# Editing a nanobody against an Oxyuridae HMG box protein

The target is an HMG box domain-containing protein from Oxyuridae.

Target sequence: MAPKAEGRKKKDPNAPKQPLSAYFLWLSENRERIKTEHPDAKITEISKIAGAEWGQITDKTRWEEMAKKEKERYQREMTAYEQSKQQ

Starting nanobody, numbered sequentially like the target: EVQLVESGGGLVQPGGSLRLSCAASDYRFSRYIMGWYRQAPGKGREFVAAIDVVGSTDYADSVKGRFTISRDNSKNTVYLQMNSLRAEDTAVYYCAAAGEFSGEFSYWGQGTQVTVSS

Predicted complex (target, then binder):
């Protein structure tokens, strides 16, 4: 009769980081360029411009492959993390 | 329906430091642009700092080099480290949030008072 001890959701700082999406990977590479092209734009306007630019890209293969690797990294780390919690 | 709660304000001498925190009540915190605004008595609300979803930052000229915005997505919290404080930094400081595709901040906290006085 073991009680369910984890009734509360709690962020574990040792848990693996969530994988970055294709959009966030692209954004990380491009945000500085977009800021330079729009020097008077506020940060929210830059994010809106970036989203529109991403939506117009026809070939997203590079970032989708990067995102796939991020998901694979996350799965490997999550497996190791879950095993460490079992001792 | 994001709720934002600021903390860390107080009274401090010129040249001192404070760290403000803003806790968010939304599991989608990592998708928000987070910002800090301030309002001094008799003045309009002015931009202080913001941080986007991938960590890019922007600062008002009056605080560059003295203030640092950061975020911790694991704690749904954004911070403002304020160093080398001056009397003109005295204001109510507001945390703000915008969706990642929004052109403006739509969610606001209640504010925390920062007073810089000798």
């Amino acid at each position: 009769m073991a009680p369910k001890a984890e009734g509360r959701k709690k962020k574990d700082p040792n848990a693996p980081k969530q994988p970055l999406s294709a959009y966030f990977l692209w954004l990380s590479e491009n945000r500085e360029r977009i800021k330079t092209e729009h020097p008077d734009a506020k940060i929210t306007e830059i994010s809106k411009i970036a989203g529109a630019e991403w939506g117009q890209i026809t070939d997203k293969t590079r970032w989708e492959e990067m995102a796939k690797k991020e998901k694979e990294r996350y799965q490997r780390e999550m497996t190791a993390y879950e095993q460490s919690k079992q001792q | 329906e994001v709720q934002l709660v600021e903390s860390g304000g107080g009274l401090v001498q010129p040249g001192g430091s404070l760290r403000l925190s803003c806790a968010a009540s939304d599991y989608r915190f990592s998708r928000y642009i987070m910002g800090w605004y301030r309002q001094a008595p008799g003045k309009g609300r002015e931009f202080v700092a913001a941080i986007d979803v991938v960590g890019s930052t922007d600062y008002a000229d009056s605080v560059k080099g003295r203030f640092t915005i950061s975020r911790d997505n694991s704690k749904n919290t954004v911070y403002l480290q304020m160093n080398s404080l001056r009397a003109e930094d005295t204001a109510v400081y507001y945390c703000a949030a915008a969706g990642e595709f929004s052109g403006e901040f739509s969610y606001w906290g209640q504010g925390t008072q920062v007073t810089v006085s000798s």

Every structure and every effect on binding described here was computed, not measured in an experiment.

## CDR2 and CDR3 against the target's helices

Val53Ile/Glu100Leu yielded a binder predicted to grip the target more firmly than the starting design, which had no reliable pose. Ile53 in CDR2 settled against target Tyr23, Phe24 and Leu27. Leu100 in CDR3 met target Tyr23 and hydrogen-bonded through its backbone to target Ser47. This greasy patch probably suited leucine better than a charged glutamate. The variant became the working design.

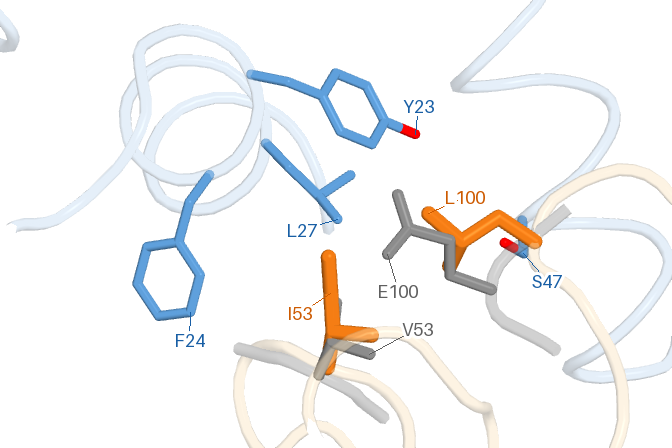
Glu100Leu and Val53Ile by target Tyr23, Phe24, Leu27 and Ser47, with old side chains gray, new ones orange and target residues blue. Here and below, any dashes link polar atoms that lie close in one sampled model; the text counts only contacts that most of the models share.

Swapping in Ile53Gly/Leu100Thr/Gly103Ser left a far weaker predicted binder, and the variant was dropped. No dependable pose remained. Shrinking both hydrophobic side chains may have removed the anchor, though the edit at Gly103, whose backbone had bonded to target Thr44, could also have contributed.

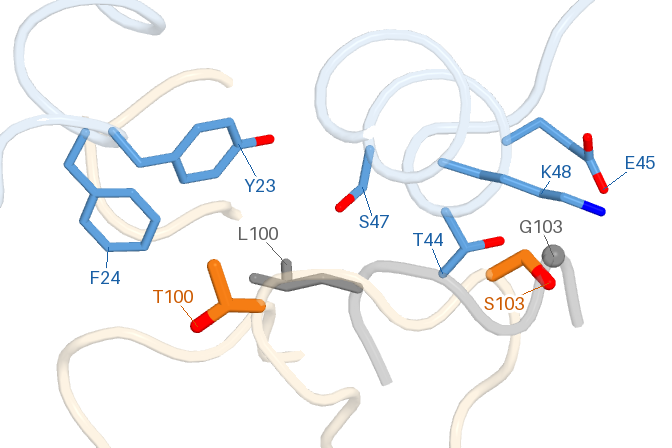
Leu100Thr and Gly103Ser near target Tyr23, Phe24, Thr44 and Ser47.

Carrying Arg31Glu/Val54Phe/Phe101Gln, the binder was predicted to bind better, and this became the working design. The pose shifted. Glu31 in CDR1 hydrogen-bonded to target Ser21, where arginine had found no steady partner. Phe54 laid a larger surface against valine's former partners, target Phe24, Leu27 and Arg31, while position 101 moved from target Gly51 to Tyr23. Binder Asp58 reached target Lys42 and Ile43, and Leu100 gained a backbone bond to target Tyr23. No single edit could be credited.

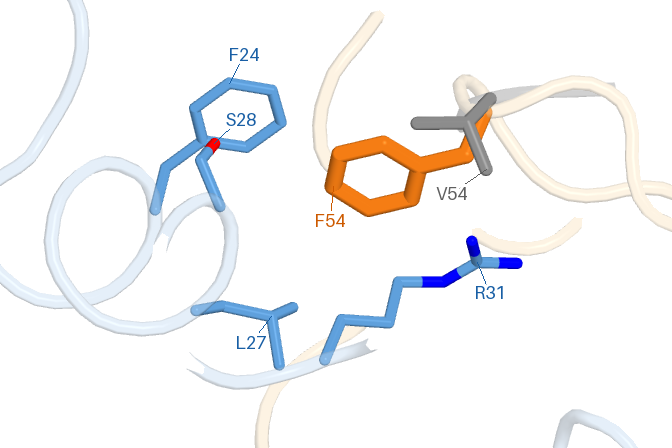
Val54Phe by target Phe24, Leu27, Ser28 and Arg31, with the old binder laid onto the new pose.

Ser56Asp/Phe105Trp tightened the modelled hold, and both edits were kept. Ser56 had hydrogen-bonded to target Arg31 and Lys35; aspartate formed salt bridges with them, plausibly outweighing repulsion from nearby target Glu32. Trp105 rested on target Thr44, as phenylalanine had.

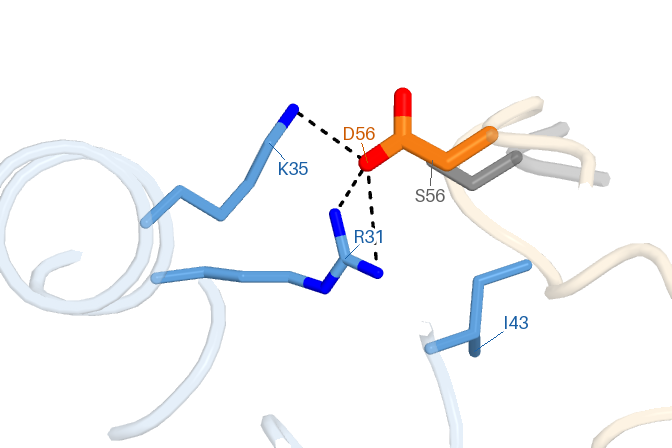
Ser56Asp beside target Arg31, Lys35 and Ile43.

## CDR3 between target Tyr23 and Lys48

Checked in silico, Thr57Ile/Leu100Val/Ser102Ala looked like a downgrade and was set aside. Val100 kept the backbone bonds but traded packing on target Phe24 for Tyr23, so its shorter branch may have filled the patch less well. Positions 57 and 102 stayed marginal, and binder Glu104 lost its salt bridge to target Lys48.

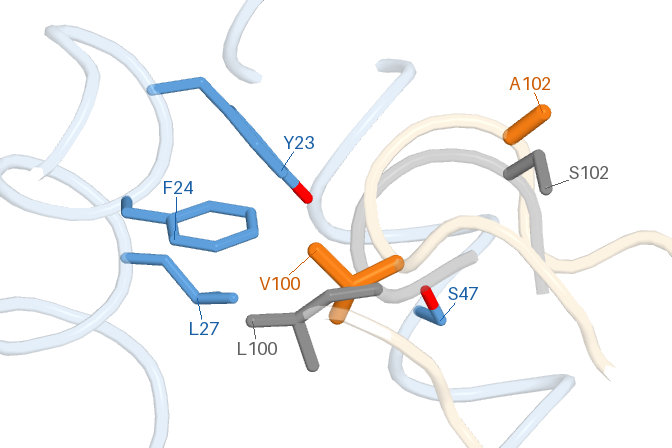
Leu100Val and Ser102Ala, with target Tyr23, Phe24, Leu27 and Ser47.

Gly99Asp/Gln101Phe/Ser102Thr gave a binder expected to grip less firmly, so the working design stood. Phe101 added target Gly51 and Trp54 to glutamine's contact with Tyr23, but the extra packing brought no net benefit. Asp99 had no steady partner, Thr102 only grazed the target, and the Glu104 salt bridge again disappeared.

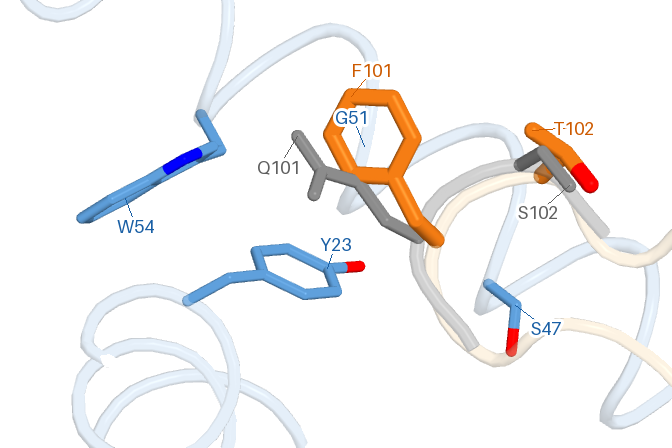
Gln101Phe and Ser102Thr, with target Tyr23, Ser47, Gly51 and Trp54.

Introducing Gln101Phe/Gly103Tyr made a much weaker predicted binder, which was discarded. Phe101 met target Tyr23 and Trp54, and Tyr103 pressed on target Ser47, Lys48 and Gly51, where glycine had only skimmed the helix. Leu100 lost its backbone bonds to target Tyr23 and Ser47, suggesting that the added bulk pushed CDR3 out of position.

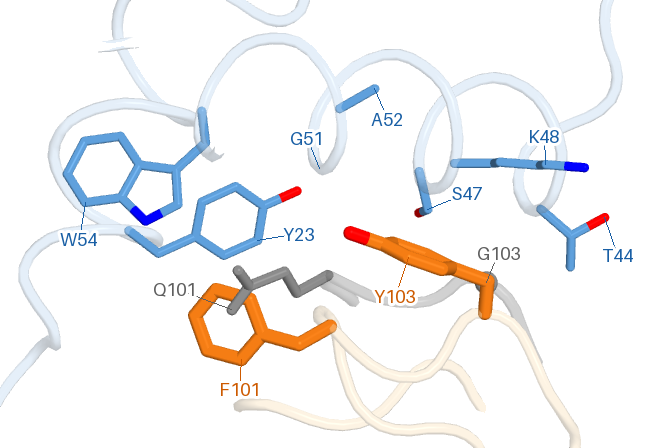
Gln101Phe and Gly103Tyr by target Tyr23, Ser47, Lys48, Gly51 and Trp54.

With Phe54Ile/Ser102Gln/Gly103Trp, the binder was computed to bind far worse, and these edits were also dropped. Ile54 gave up phenylalanine's contact with target Ser28, and Gln102 found no partner. Trp103 lay on target Lys48 and Gly51, while Leu100 lost its bond to target Tyr23 and its packing on Leu27. Bulk at 103 again seemed to unseat the loop.

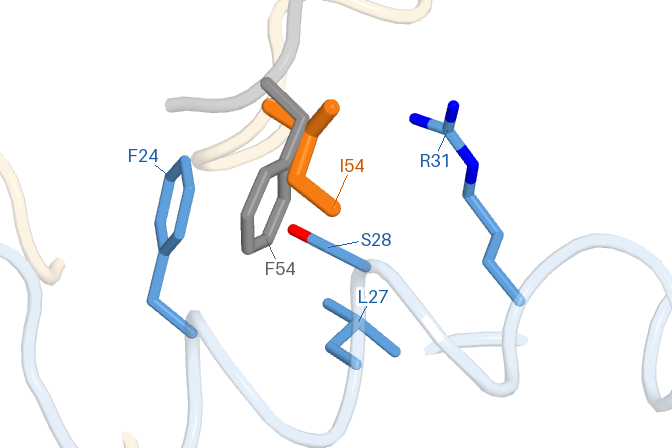
Phe54Ile by target Phe24, Leu27, Ser28 and Arg31, with the old binder laid onto the new pose.

Ser102Thr/Ser106Ile left the predicted hold about as it was, and neither edit was kept. Thr102 merely brushed target Ser47 and Lys48, and position 106 made no lasting contact before or after.

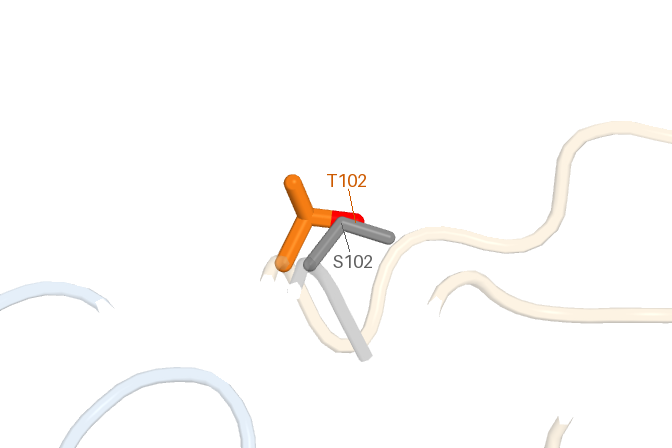
Ser102Thr, with no target residue close enough to be drawn.

## CDR1, CDR2 and the target's charged residues

Ser30Glu/Asp52Asn/Tyr59Arg looked like a wash in silico and was not carried forward. Asn52 lost aspartate's salt bridge to target Arg31 and most of its contact with Ile43, which binder Ala50 now touched. That bridge therefore seemed dispensable, perhaps because Asp56 also served the arginine. Glu30 only grazed target Phe24, and Arg59 stayed out of contact.

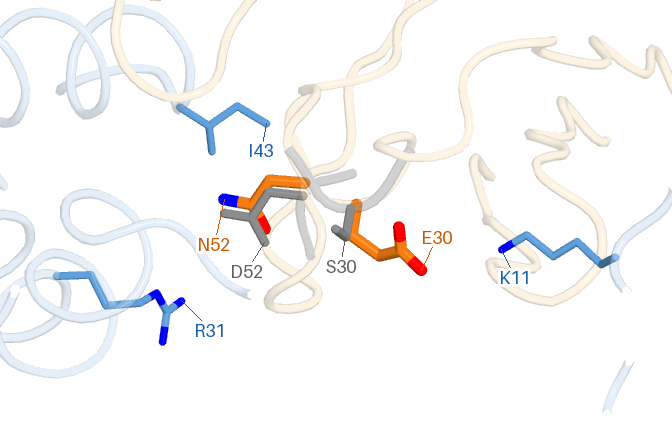
Asp52Asn and Ser30Glu near target Lys11, Arg31 and Ile43.

Tyr27Glu/Ser30Gly/Glu104Asp yielded about the same predicted grip, leaving the working design unchanged. Glu27 retained little of tyrosine's packing on target Gln18, and Gly30 had no steady contact. Asp104 preserved the salt bridge to target Lys48, which also gained backbone bonds from binder Ser102 and Gly103. Small gains and losses may have cancelled.

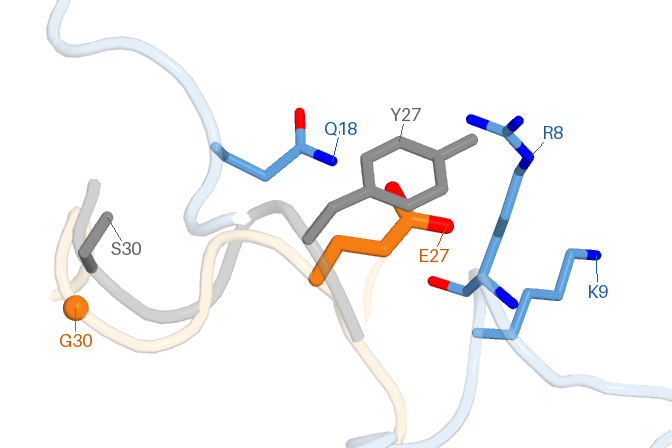
Tyr27Glu and Ser30Gly near target Arg8, Lys9 and Gln18.

Swapping in Asp52Tyr/Ile53Ser/Asp56Gly left a far weaker modelled binder, which was rejected. It had no reliable pose. The edits removed both carboxylates facing target Arg31, including the one paired with Lys35, along with the hydrophobic side chain on target Phe24. Together, this probably stripped CDR2 of too much support.

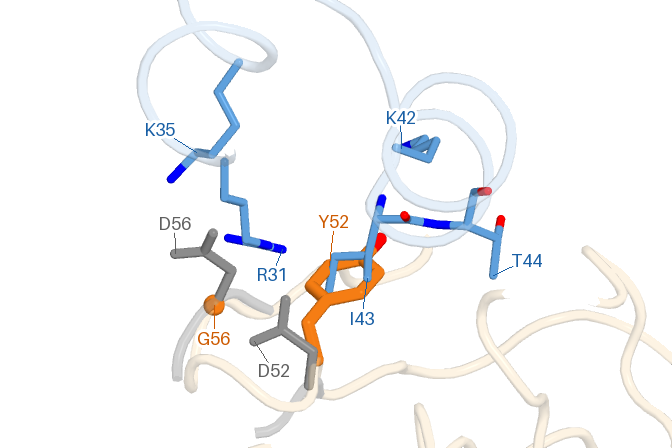
Asp52Tyr and Asp56Gly near target Arg31, Lys35 and Ile43, with the variant laid onto the earlier design's pose.

Carrying Asp56Tyr/Gly103Ser, the binder was expected to bind worse, and the working design stayed. Tyr56 lay against target Arg31 and hydrogen-bonded to Glu32 but could not form salt bridges. Ser103 touched target Lys48, and Leu100 again lost its bond to target Tyr23, hinting that even a small side chain at 103 disturbed CDR3.

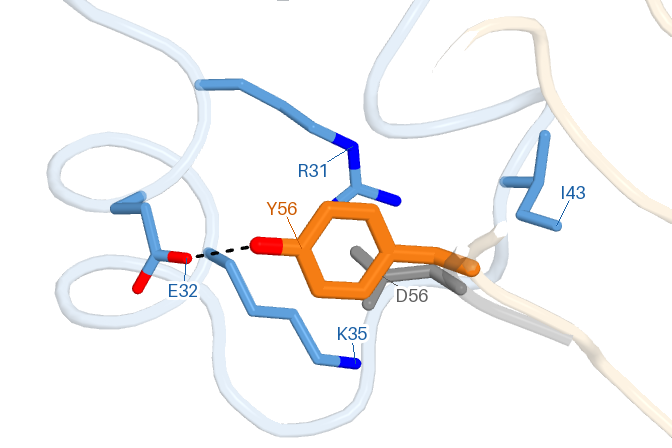
Asp56Tyr beside target Arg31, Glu32, Lys35 and Ile43.

## Around target Phe24

Ile53Pro/Gly99Asp/Ser102Thr tightened the computed hold, and the variant became the working design. The contacts did not explain why: Pro53 met target Phe24 as isoleucine had, Asp99 and Thr102 stayed peripheral, and binder Glu104 lost its salt bridge. Both CDR3 edits had appeared earlier without a gain, so proline may have helped by stiffening CDR2, though it was never tested alone.

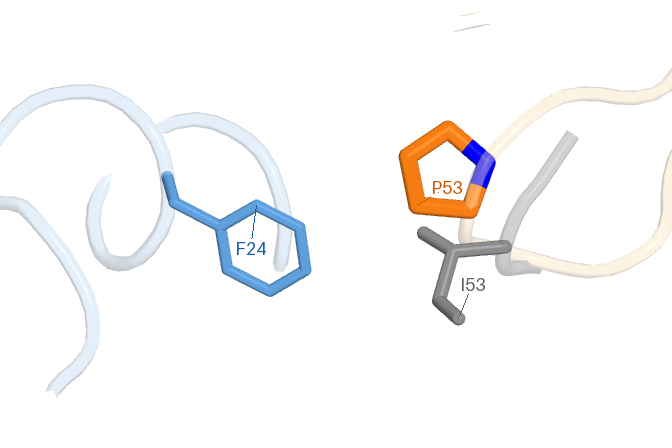
Ile53Pro against target Phe24.

In silico, Tyr27Trp/Ser30Arg/Glu31Asp looked about even and was not adopted. Arg30 bonded to the backbone of target Gln18 and packed on Leu20, possibly offsetting losses nearby. Trp27 left target Gln18, and the shorter Asp31 lost glutamate's hydrogen bonds to target Ser21 and its packing on Phe24.

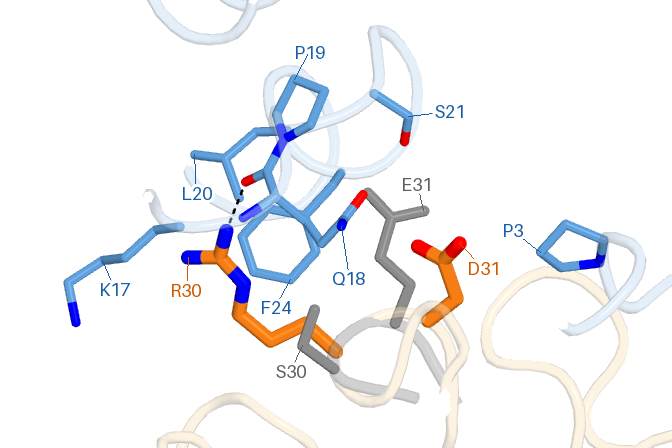
Glu31Asp and Ser30Arg by target Gln18, Leu20, Ser21 and Phe24.

Tyr27Ser/Asp56Leu/Leu100Tyr gave a binder predicted to grip less firmly, and it was dropped. Ser27 still touched target Gln18. Leu56 packed on target Lys35 and Ile43 without the salt bridges, and Tyr100 covered the hydrophobic patch but lost the backbone bonds to target Tyr23 and Ser47. Either loss could have mattered, and the return of Glu104's bridge to target Lys48 did not compensate.

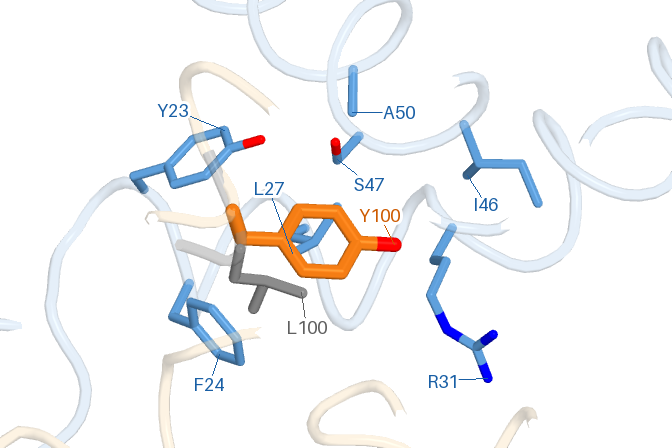
Leu100Tyr among target Tyr23, Phe24, Leu27 and Ser47.

## What this target wants

The best design combined Arg31Glu/Val53Pro/Val54Phe/Ser56Asp/Gly99Asp/Glu100Leu/Phe101Gln/Ser102Thr/Phe105Trp. It had a confidently modelled interface and far better predicted binding than the start.

Final sequence: EVQLVESGGGLVQPGGSLRLSCAASDYRFSEYIMGWYRQAPGKGREFVAAIDPFGDTDYADSVKGRFTISRDNSKNTVYLQMNSLRAEDTAVYYCAAADLQTGEWSYWGQGTQVTVSS

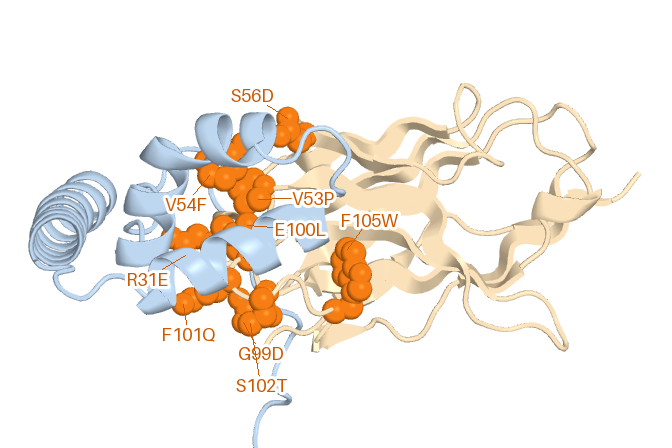
The final complex, with the target pale blue, the binder pale orange and side chains that differ from the start as orange spheres.

The predictions favored hydrophobic cover for target Tyr23, Phe24 and Leu27, supplied by binder Pro53, Phe54 and Leu100. Leucine's size appeared to suit both that patch and the backbone bonds to target Tyr23 and Ser47. Around this core, they favored Asp56 facing target Arg31 and Lys35, and Glu31 reaching target Ser21. Binder Ile33 and Asp58 supported the interface at target Ile43, as did Trp105 at target Thr44. Binder positions 27, 30, 102 and 106 appeared tolerant.

The predictions argued against any side chain at binder position 103, phenylalanine at 101, replacing Leu100 and removing the charge at 56. Since edits always came in groups, these preferences remain inferences. Added packing repeatedly failed to help when it cost the Leu100 backbone bonds or the Asp56 salt bridges.